Study Guide: An Antibody Fv Against an HMA Domain-Containing Protein

The target is an HMA domain-containing protein from Pseudomonadota; domains of this family typically bind metal ions through a pair of cysteines. The binder is an antibody Fv, a heavy and a light variable domain. Every structure and every binding outcome below is computed, and none has been measured.

Target sequence: MSTQTTVKIEGMTCQGCVRSVKTALEQAPGIQSVEVSLERKQADIVFDESLCSLNKIHHIIEEKGFDVQ

Starting design: VH: DVQLQESGPGLVKPSQSLSLTCSVTGYSITSGGFWSWIRQFPGNKLEWMGYINQIGFISFNPSLKSRFSITRDTSKNQFFLKLNSVTTEDTATYYCTRMEFGEGEVEFWGQGTSVTVSS VL: DIQLTQTTSSLSASLGDRVTISCRASQDVGTLLNWYQQKPDGTVKLLIYYTSSLASGVPSRFTASGSGRDYSLAISNLEQEDIATYFCQQRGNGPRTFGGGTKLEIK

Predicted complex (target, then binder):
Amino acid sequence: MSTQTTVKIEGMTCQGCVRSVKTALEQAPGIQSVEVSLERKQADIVFDESLCSLNKIHHIIEEKGFDVQ
Amino acid sequence: DVQLQESGPGLVKPSQSLSLTCSVTGYSITSGGFWSWIRQFPGNKLEWMGYINQIGFISFNPSLKSRFSITRDTSKNQFFLKLNSVTTEDTATYYCTRMEFGEGEVEFWGQGTSVTVSS
Amino acid sequence: DIQLTQTTSSLSASLGDRVTISCRASQDVGTLLNWYQQKPDGTVKLLIYYTSSLASGVPSRFTASGSGRDYSLAISNLEQEDIATYFCQQRGNGPRTFGGGTKLEIK
């Protein structure tokens, strides 16, 4: 039921960006854990596929103004 | 209602620099979005050139190497393209765009401005 | 850089037809593949994002699917307003790139 994924993120330049992304992801239904790294330019996410999708995760990050890959 | 409009010279001589302005109304370029330049060559090929985001981070197509720069003036709500050392291969229609990934996904495109590089 | 190949450069079809436009990526681009419509006057609109999601205001007769390296856009019940060139675009790896376009003409 749980899926682990890594999303590469471009455009984060400070810990404020990291907190913004982490907070937004943690508030989404189905997100179980979030680790956001400025140094690695990525988010590591565990989520329940029945409640959330990779497209939804991408969308949340992009709404914060950061590009995903 | 978000609108983007390109402006600048339509004719540039080889080896000179191309400078274009995108004027944005109806939305602040610091509030969100990927404020982008895209060009379309004769023969319809499209090339993404780069973007500047709401906090001033710039991403660009490595194929443009160091010739391309993008800047902004937040007080005028404008962003800019500069392309150095142009050749006839830079002849294209240049578009400025804004990507928005909100509810109902929509992108805003300018009308495009034709630029010819010719002696 | 990821190459996107649209093997059909132009299509001719009749009003009311269904057509399918293909896009093949040189590598897996996941779900981050878009489709754009460019009208003859040069105006460009996003049609499809995340492989299959319709952009705001796009009619439901446009559908899209794909995964891995193979993606398609389908247009059913063709209308005169569908005369345009259609481009796929990826942003799954490296700089954003576009396919070469498929021009649709209606007889």

Binder residues carry the prefix H: (heavy) or L: (light), and residues without a prefix belong to the target. Numbers run sequentially along each chain, so they are not standard antibody numbers.

The starting design sits on a helix of the target and the loop after it, with a second contact near Glu10. H:Phe34 packs on Gly65, Phe66 and Asp67, and H:Phe101 on His59 and Glu62. H:Tyr51 hydrogen-bonds Glu10 and Asp67. From the light chain, L:Tyr50 covers the helix from Asn55 to Glu62, L:Arg91 forms salt bridges with Glu62 and Asp67, and L:Arg96 forms one with Asp67. Each step below is compared with the parent, the best design so far.

1. Problem: In CDR-H2, the mutation is H:Phe57 to Tyr. What does the added hydroxyl do?
Solution: It is predicted to be neutral, and the parent stays. Phe57 packs on Glu10 and Gly11; Tyr57 keeps that packing and adds a hydrogen bond to Glu10. The ring probably does most of the work here, with the extra bond adding little.

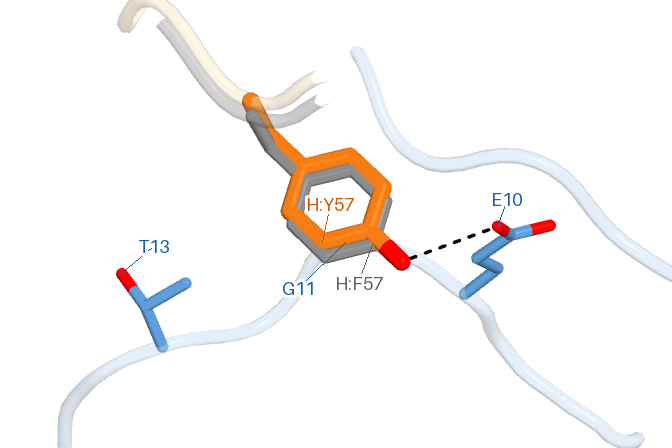
Close-up of H:Phe57 to Tyr, old side chain gray and new one orange, with target residues Glu10, Gly11 and Thr13 in blue. The close-ups each come from a single predicted structure, whose polar contacts are dashed; only those that persist from model to model count as bonds in the text.

2. Problem: Two mutations come together, H:Phe34 to Asn in CDR-H1 and H:Phe101 to Tyr in CDR-H3. How does the pair fare?
Solution: The pair is a far poorer predicted binder, so the parent is kept. Phe34 had packed on Gly65, Phe66 and Asp67, and Phe101 on His59 and Glu62; the variant's own placement is too uncertain to read. Asn is small and polar, a likely poor substitute for a packed ring, but the two effects cannot be separated.

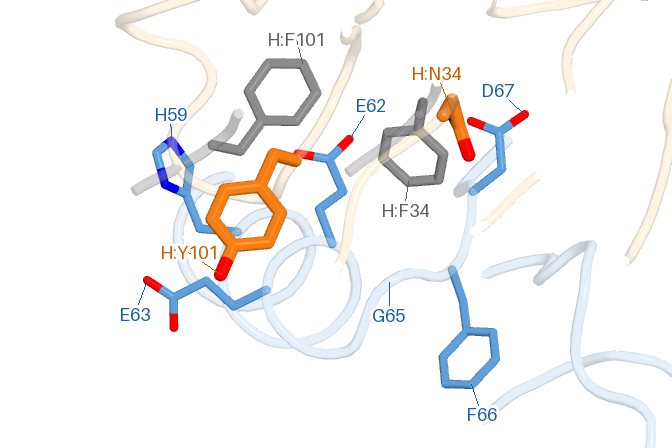
Close-up of H:Phe34 to Asn and H:Phe101 to Tyr, with target residues His59, Glu62, Glu63, Gly65, Phe66 and Asp67.

3. Problem: Now H:Phe34 becomes Glu while H:Glu105, in CDR-H3, becomes Tyr. Does the exchange pay?
Solution: A large predicted loss follows, and the parent is unchanged. The parent's Phe34 packs on the Gly65 to Asp67 loop, and its Glu105 hydrogen-bonds His59. The model does not place the variant reliably. One plausible reason is that Glu34 puts a negative charge beside Asp67, though the Tyr105 change may share the blame.

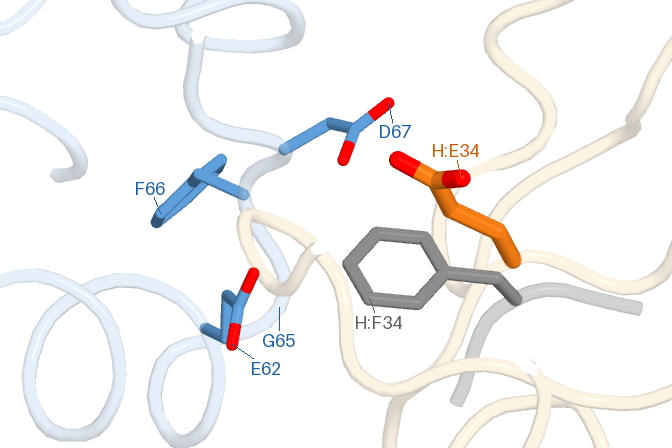
Close-up of H:Phe34 to Glu, the variant laid onto the earlier design's pose, with target residues Glu62, Gly65, Phe66 and Asp67.

4. Problem: H:Phe57 to Gly is paired with L:Arg91 to Ile in CDR-L3. What is the result?
Solution: The double mutant is predicted to be strongly deleterious, and the parent stands. Phe57 had packed on Glu10 and Gly11, while Arg91 had formed salt bridges with Glu62 and Asp67. The variant has no dependable modelled position, but neither new side chain can replace what was there: Gly has no ring, and Ile has no charge. Which loss matters more is unknown.

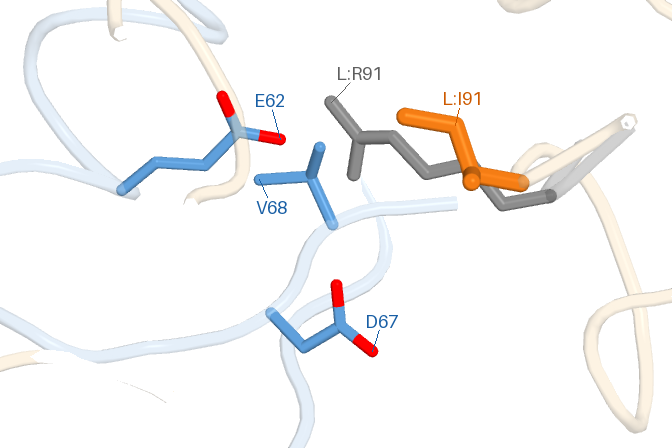
Close-up of L:Arg91 to Ile, the variant laid onto the earlier design's pose, with target residues Glu62, Asp67 and Val68.

5. Problem: A single mutation in CDR-H3 turns H:Met99 into Arg. What might a positive charge do here?
Solution: This is a better predicted binder, and it becomes the new parent. Met99 had no lasting contact with the target, whereas Arg99 forms a salt bridge with Glu62. H:Tyr51 loses its hydrogen bond to Asp67 in the same model. The likely reason for the gain is opposite charges meeting on an acidic patch.

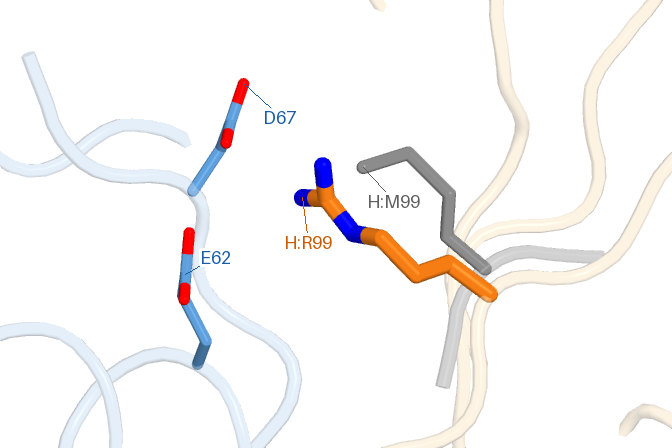
Close-up of H:Met99 to Arg, with target residues Glu62 and Asp67.

6. Problem: In CDR-L3, L:Asn93 is changed to Gly. Does removing the side chain matter?
Solution: Hardly at all: the mutation is predicted to be neutral, and the Arg99 parent remains. Neither Asn93 nor Gly93 holds a steady contact with the target, so there was probably little to lose.

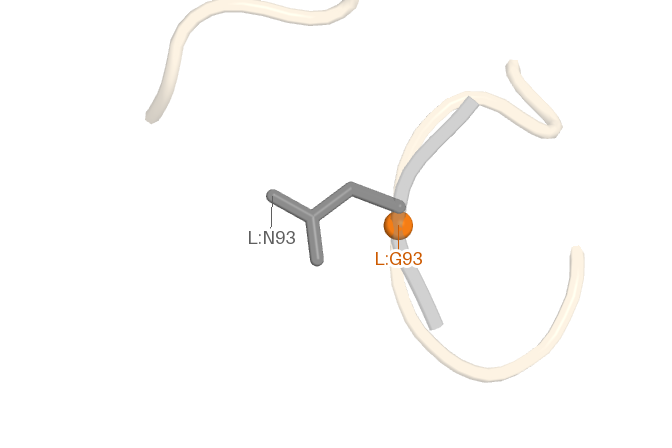
Close-up of L:Asn93 to Gly, with no target residue close enough to be drawn.

7. Problem: H:Ser59, in CDR-H2, becomes Gly. What is a small hydroxyl worth?
Solution: Something, it seems, since the mutant is a poorer predicted binder and the parent is retained. Ser59 hydrogen-bonds Glu10; Gly59 has no side chain to do so, and H:Tyr51 loses its own bond to Glu10 too. A new bond from the backbone of L:Gly94 to Gln69 evidently does not make up for this.

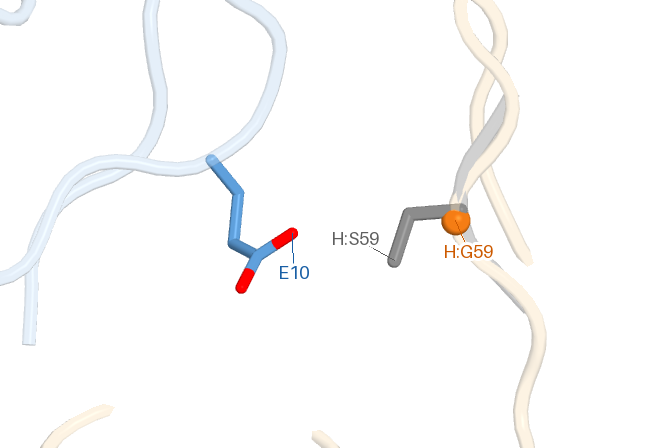
Close-up of H:Ser59 to Gly, with target residue Glu10.

8. Problem: H:Phe57 to Ile arrives with L:Leu32 to Gly in CDR-L1. Can the interface absorb both?
Solution: Not according to the prediction, which is a plain loss; the parent holds. Phe57 packs on Glu10, Gly11 and Thr13, but Ile57 reaches only Gly11. Leu32 packs on His58, Val68 and Gln69, and Gly32 keeps none of it. Less buried greasy surface is the likely cause, with the shares of the two mutations unresolved.

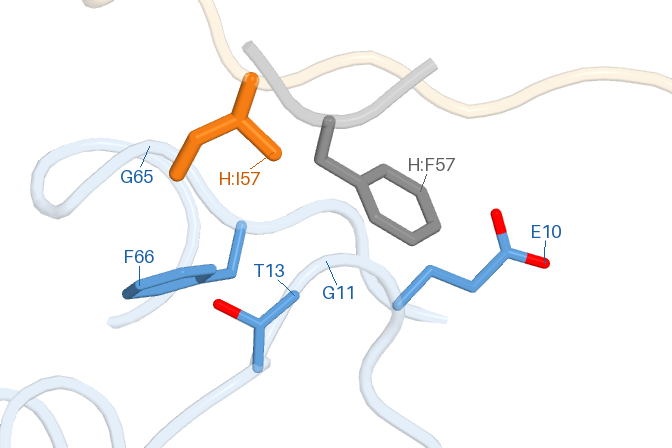
Close-up of H:Phe57 to Ile, with target residues Glu10, Gly11, Thr13, Gly65 and Phe66.

9. Problem: H:Phe34 to Tyr is combined with H:Gly102 to Arg in CDR-H3. Do added polar groups help?
Solution: The combination is predicted to be deleterious, and the parent does not change. Tyr34 keeps packing on Phe66 and Asp67 and gains side-chain hydrogen bonds to their backbone, but gives up Gly65. Arg102 only grazes Glu63, the Gly102 backbone bond to His59 goes, and H:Arg99 loses its salt bridge with Glu62. Crowding by the bulky Arg102 may be to blame, though the pair leaves this open.

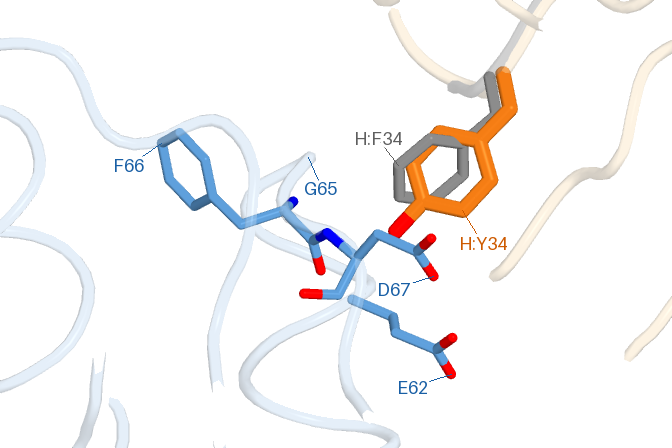
Close-up of H:Phe34 to Tyr, with target residues Glu62, Gly65, Phe66 and Asp67.

10. Problem: H:Gln54 to His in CDR-H2 and H:Glu103 to Tyr in CDR-H3 are made together. What happens to the fit?
Solution: The predicted gain is large, and this double mutant becomes the new parent. The whole pose shifts. His54 packs on Glu63 and hydrogen-bonds its backbone, where Gln54 had bonded the backbone of Lys64. Glu103 had no steady contact; Tyr103 packs on Leu54, Asn55 and His58 and bonds Asn55 through both side chain and backbone. Trading a charge for an aromatic ring probably suits this helix surface, but the credit cannot be divided.

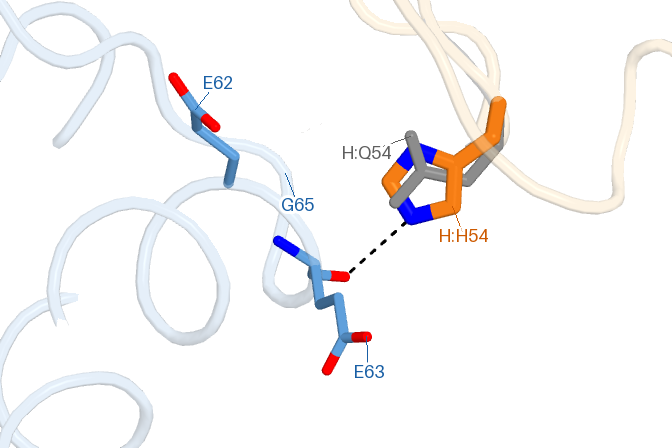
Close-up of H:Gln54 to His, the old binder laid onto the new pose, with target residues Glu62, Glu63 and Gly65.

11. Problem: H:Tyr103 alone is changed to His. Will a smaller aromatic ring serve?
Solution: It appears so, because the mutant is level with the parent in predicted binding; the parent stays. His103 keeps the packing on Leu54, Asn55 and His58 and both hydrogen bonds to Asn55. A flat ring that can also hydrogen-bond may be what counts.

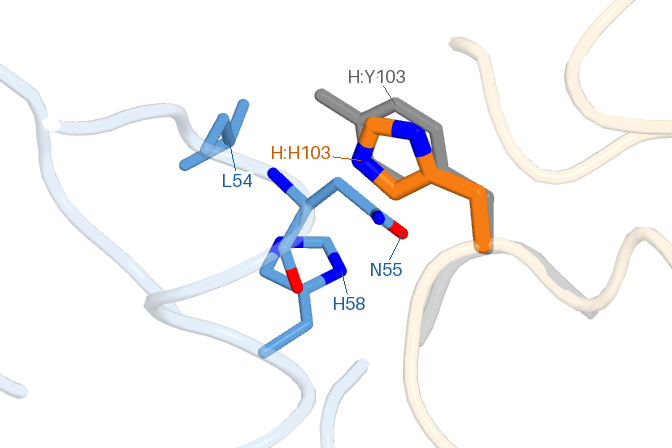
Close-up of H:Tyr103 to His, with target residues Leu54, Asn55 and His58.

12. Problem: L:Gly92, in CDR-L3, becomes Glu. Is this loop open to a charged side chain?
Solution: The mutation is predicted to be severely deleterious, and the parent is kept. The contacts do not explain it, since both Gly92 and Glu92 merely brush Gln69. A negative charge added near an acidic surface is one possible reason.

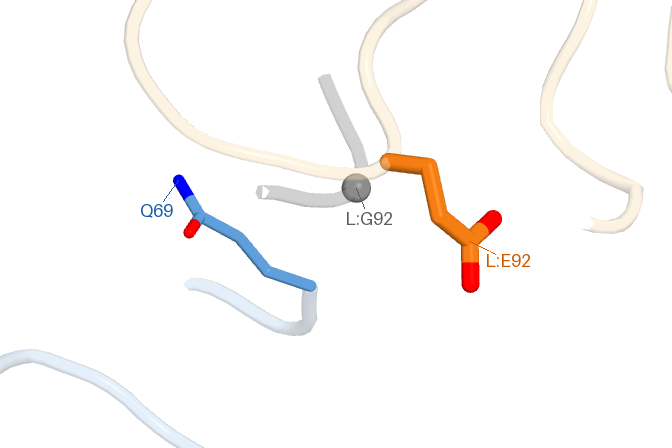
Close-up of L:Gly92 to Glu, with target residue Gln69.

13. Problem: H:Tyr51 to Thr in CDR-H2 joins H:Tyr103 to Gln. Can smaller polar side chains stand in for two tyrosines?
Solution: The prediction says no, by a wide margin, and the parent remains. Tyr51 had packed on and hydrogen-bonded Asp67; Thr51 holds nothing steadily. Gln103 loses the Leu54, Asn55 and His58 contacts and only skims His59. The pose shifts, and H:His54 lets go of Glu63. Loss of two aromatic rings is a likely cause, without saying which weighs more.

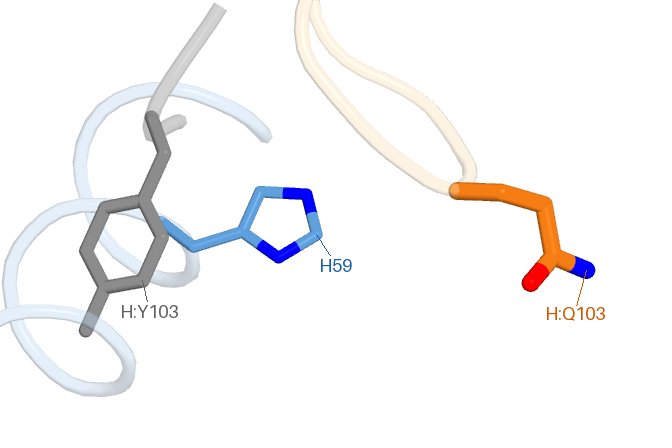
Close-up of H:Tyr103 to Gln, the old binder laid onto the new pose, with target residue His59.

14. Problem: L:Asn93 is changed to Ser. Does the new parent care about this position?
Solution: The change is predicted to be neutral, so the parent is unaltered. Asn93 and Ser93 alike make only slight contact with Gln69, which probably leaves little at stake.

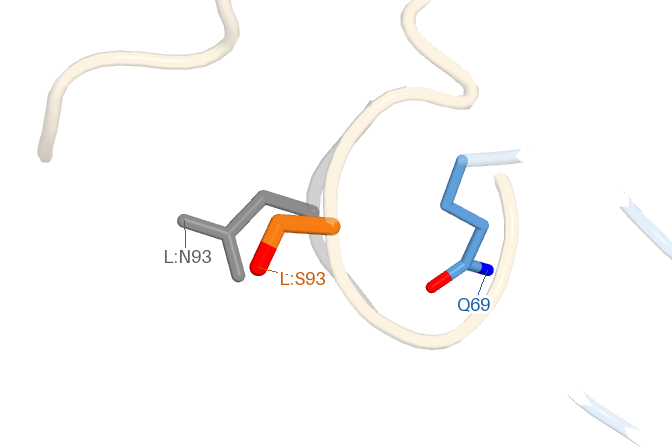
Close-up of L:Asn93 to Ser, with target residue Gln69.

15. Problem: H:Asn53 to Ser in CDR-H2 is paired with H:Tyr103 to Asn. What becomes of their contacts?
Solution: The pair is a far poorer predicted binder, and the parent holds its place. Asn53 had hydrogen-bonded the backbone of Gly65, which Ser53 scarcely meets. Asn103 drops the Leu54, Asn55 and His58 contacts for a faint touch on Glu62. An extra salt bridge from H:Arg99 to Asp67 does not rescue it. The missing ring at 103 is a reasonable suspect, but not the only one.

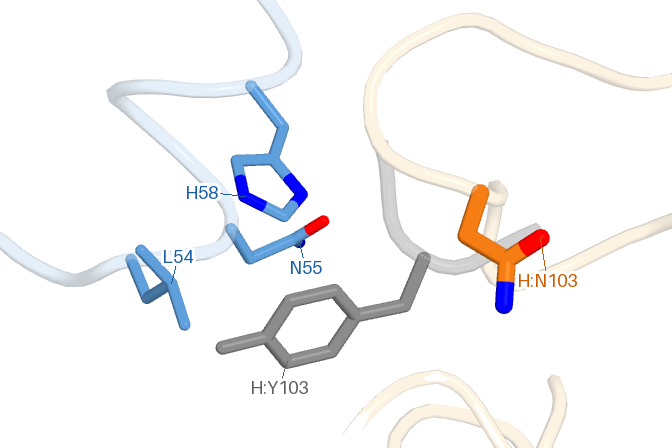
Close-up of H:Tyr103 to Asn, with target residues Leu54, Asn55 and His58.

16. Problem: H:Phe57 to Leu is made along with H:Tyr103 to His. Does the pair hold up?
Solution: Yes, it matches the parent in predicted binding, and the parent stays. In this pose Phe57 packs on Gly65, and so does Leu57; His103 again keeps every contact of Tyr103. Leu is probably greasy and large enough for the spot.

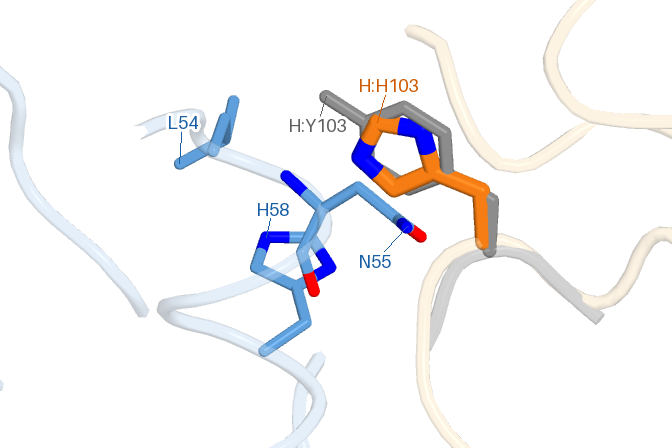
Close-up of H:Tyr103 to His, with target residues Leu54, Asn55 and His58.

17. Problem: H:Phe101 to Val comes with L:Gly94 to Tyr in CDR-L3. Which contacts survive?
Solution: Many do, yet the predicted loss is large and the parent is not replaced. Val101 still packs on His59, Glu62 and Glu63, as Phe101 did. Tyr94 loses the backbone hydrogen bond Gly94 made to Gln69. That loss, or the bulk of Tyr94, may contribute, but the contacts do not fully account for the size of the drop.

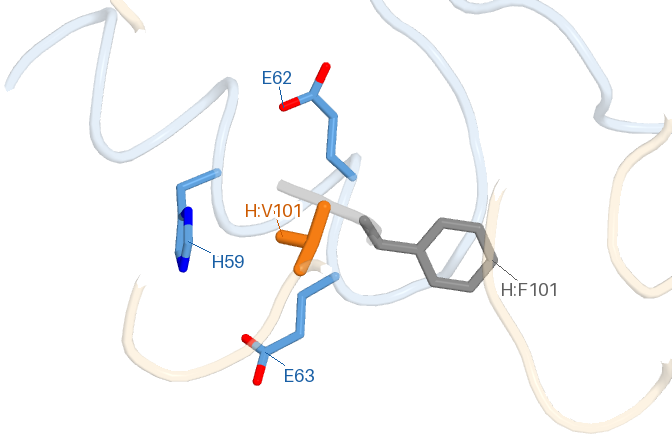
Close-up of H:Phe101 to Val, the old binder laid onto the new pose, with target residues His59, Glu62 and Glu63.

18. Problem: H:Tyr51 to His and H:Phe101 to Ser are introduced together. Can polar replacements keep the grip?
Solution: Only in part: the double mutant is a poorer predicted binder, and the parent stands. His51 barely reaches Asp67, which Tyr51 had packed on and hydrogen-bonded. Ser101 packs on His59 alone, though it gains a hydrogen bond to Glu63. Reduced packing is the likely reason, shared between the two in unknown measure.

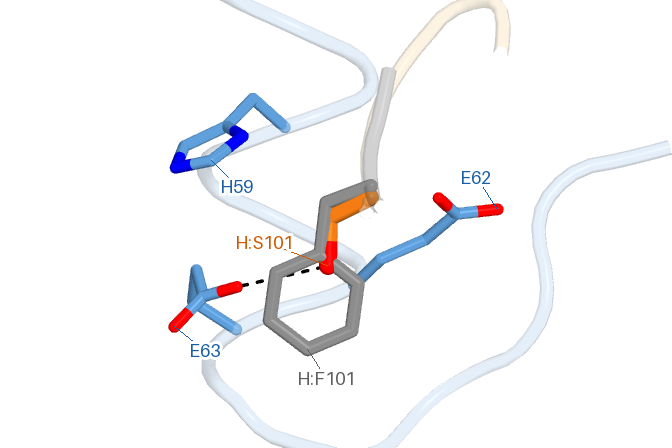
Close-up of H:Phe101 to Ser, with target residues His59, Glu62 and Glu63.

The best design overall is therefore the one from step 10, which carries H:Met99 to Arg, H:Gln54 to His and H:Glu103 to Tyr. It is a far better predicted binder than the starting design.

Final design: VH: DVQLQESGPGLVKPSQSLSLTCSVTGYSITSGGFWSWIRQFPGNKLEWMGYINHIGFISFNPSLKSRFSITRDTSKNQFFLKLNSVTTEDTATYYCTRREFGYGEVEFWGQGTSVTVSS VL: DIQLTQTTSSLSASLGDRVTISCRASQDVGTLLNWYQQKPDGTVKLLIYYTSSLASGVPSRFTASGSGRDYSLAISNLEQEDIATYFCQQRGNGPRTFGGGTKLEIK

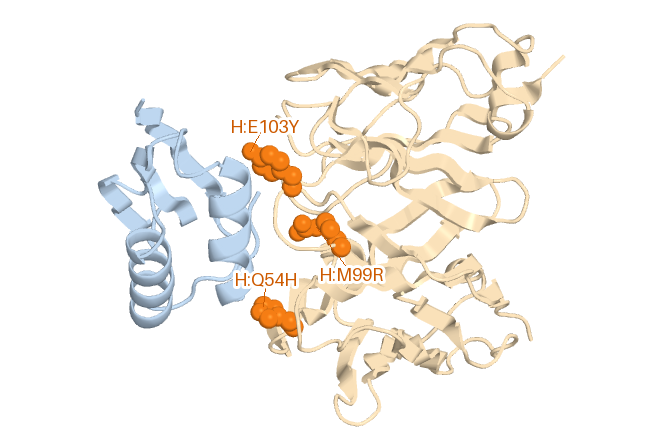
The whole final complex, target pale blue and binder pale orange, with the side chains that differ from the start as orange spheres.

What does this target want from a binder? The predictions favor a heavy chain that lays aromatic side chains along the helix and the loop after it, with positive charge facing the acids. At H:103, an aromatic ring that can hydrogen-bond looks best: Tyr and His are equivalent, while Asn and Gln appear only in pairs that fall far. At H:99, Arg is favored on its own evidence, for its salt bridge with Glu62. His at H:54 belongs to the best design, but was never tested apart from Tyr103.

Phe at H:34 and H:101 and Tyr at H:51 are worth keeping, since every replacement tried is predicted to be worse, though always in company with another mutation. H:57 accepts Tyr, and Leu alongside His103; the pairs containing Gly or Ile there do poorly. Ser at H:59 is preferred to Gly, a result from before the pose shifted.

On the light chain, L:93 is tolerant, and L:92 is best left as Gly. L:Arg96 keeps its salt bridge with Asp67 in the final model, but was never varied. The main thing to avoid is new negative charge facing Glu62, Glu63 and Asp67, a caution that rests on inference. Next comes swapping packed rings for small or polar side chains.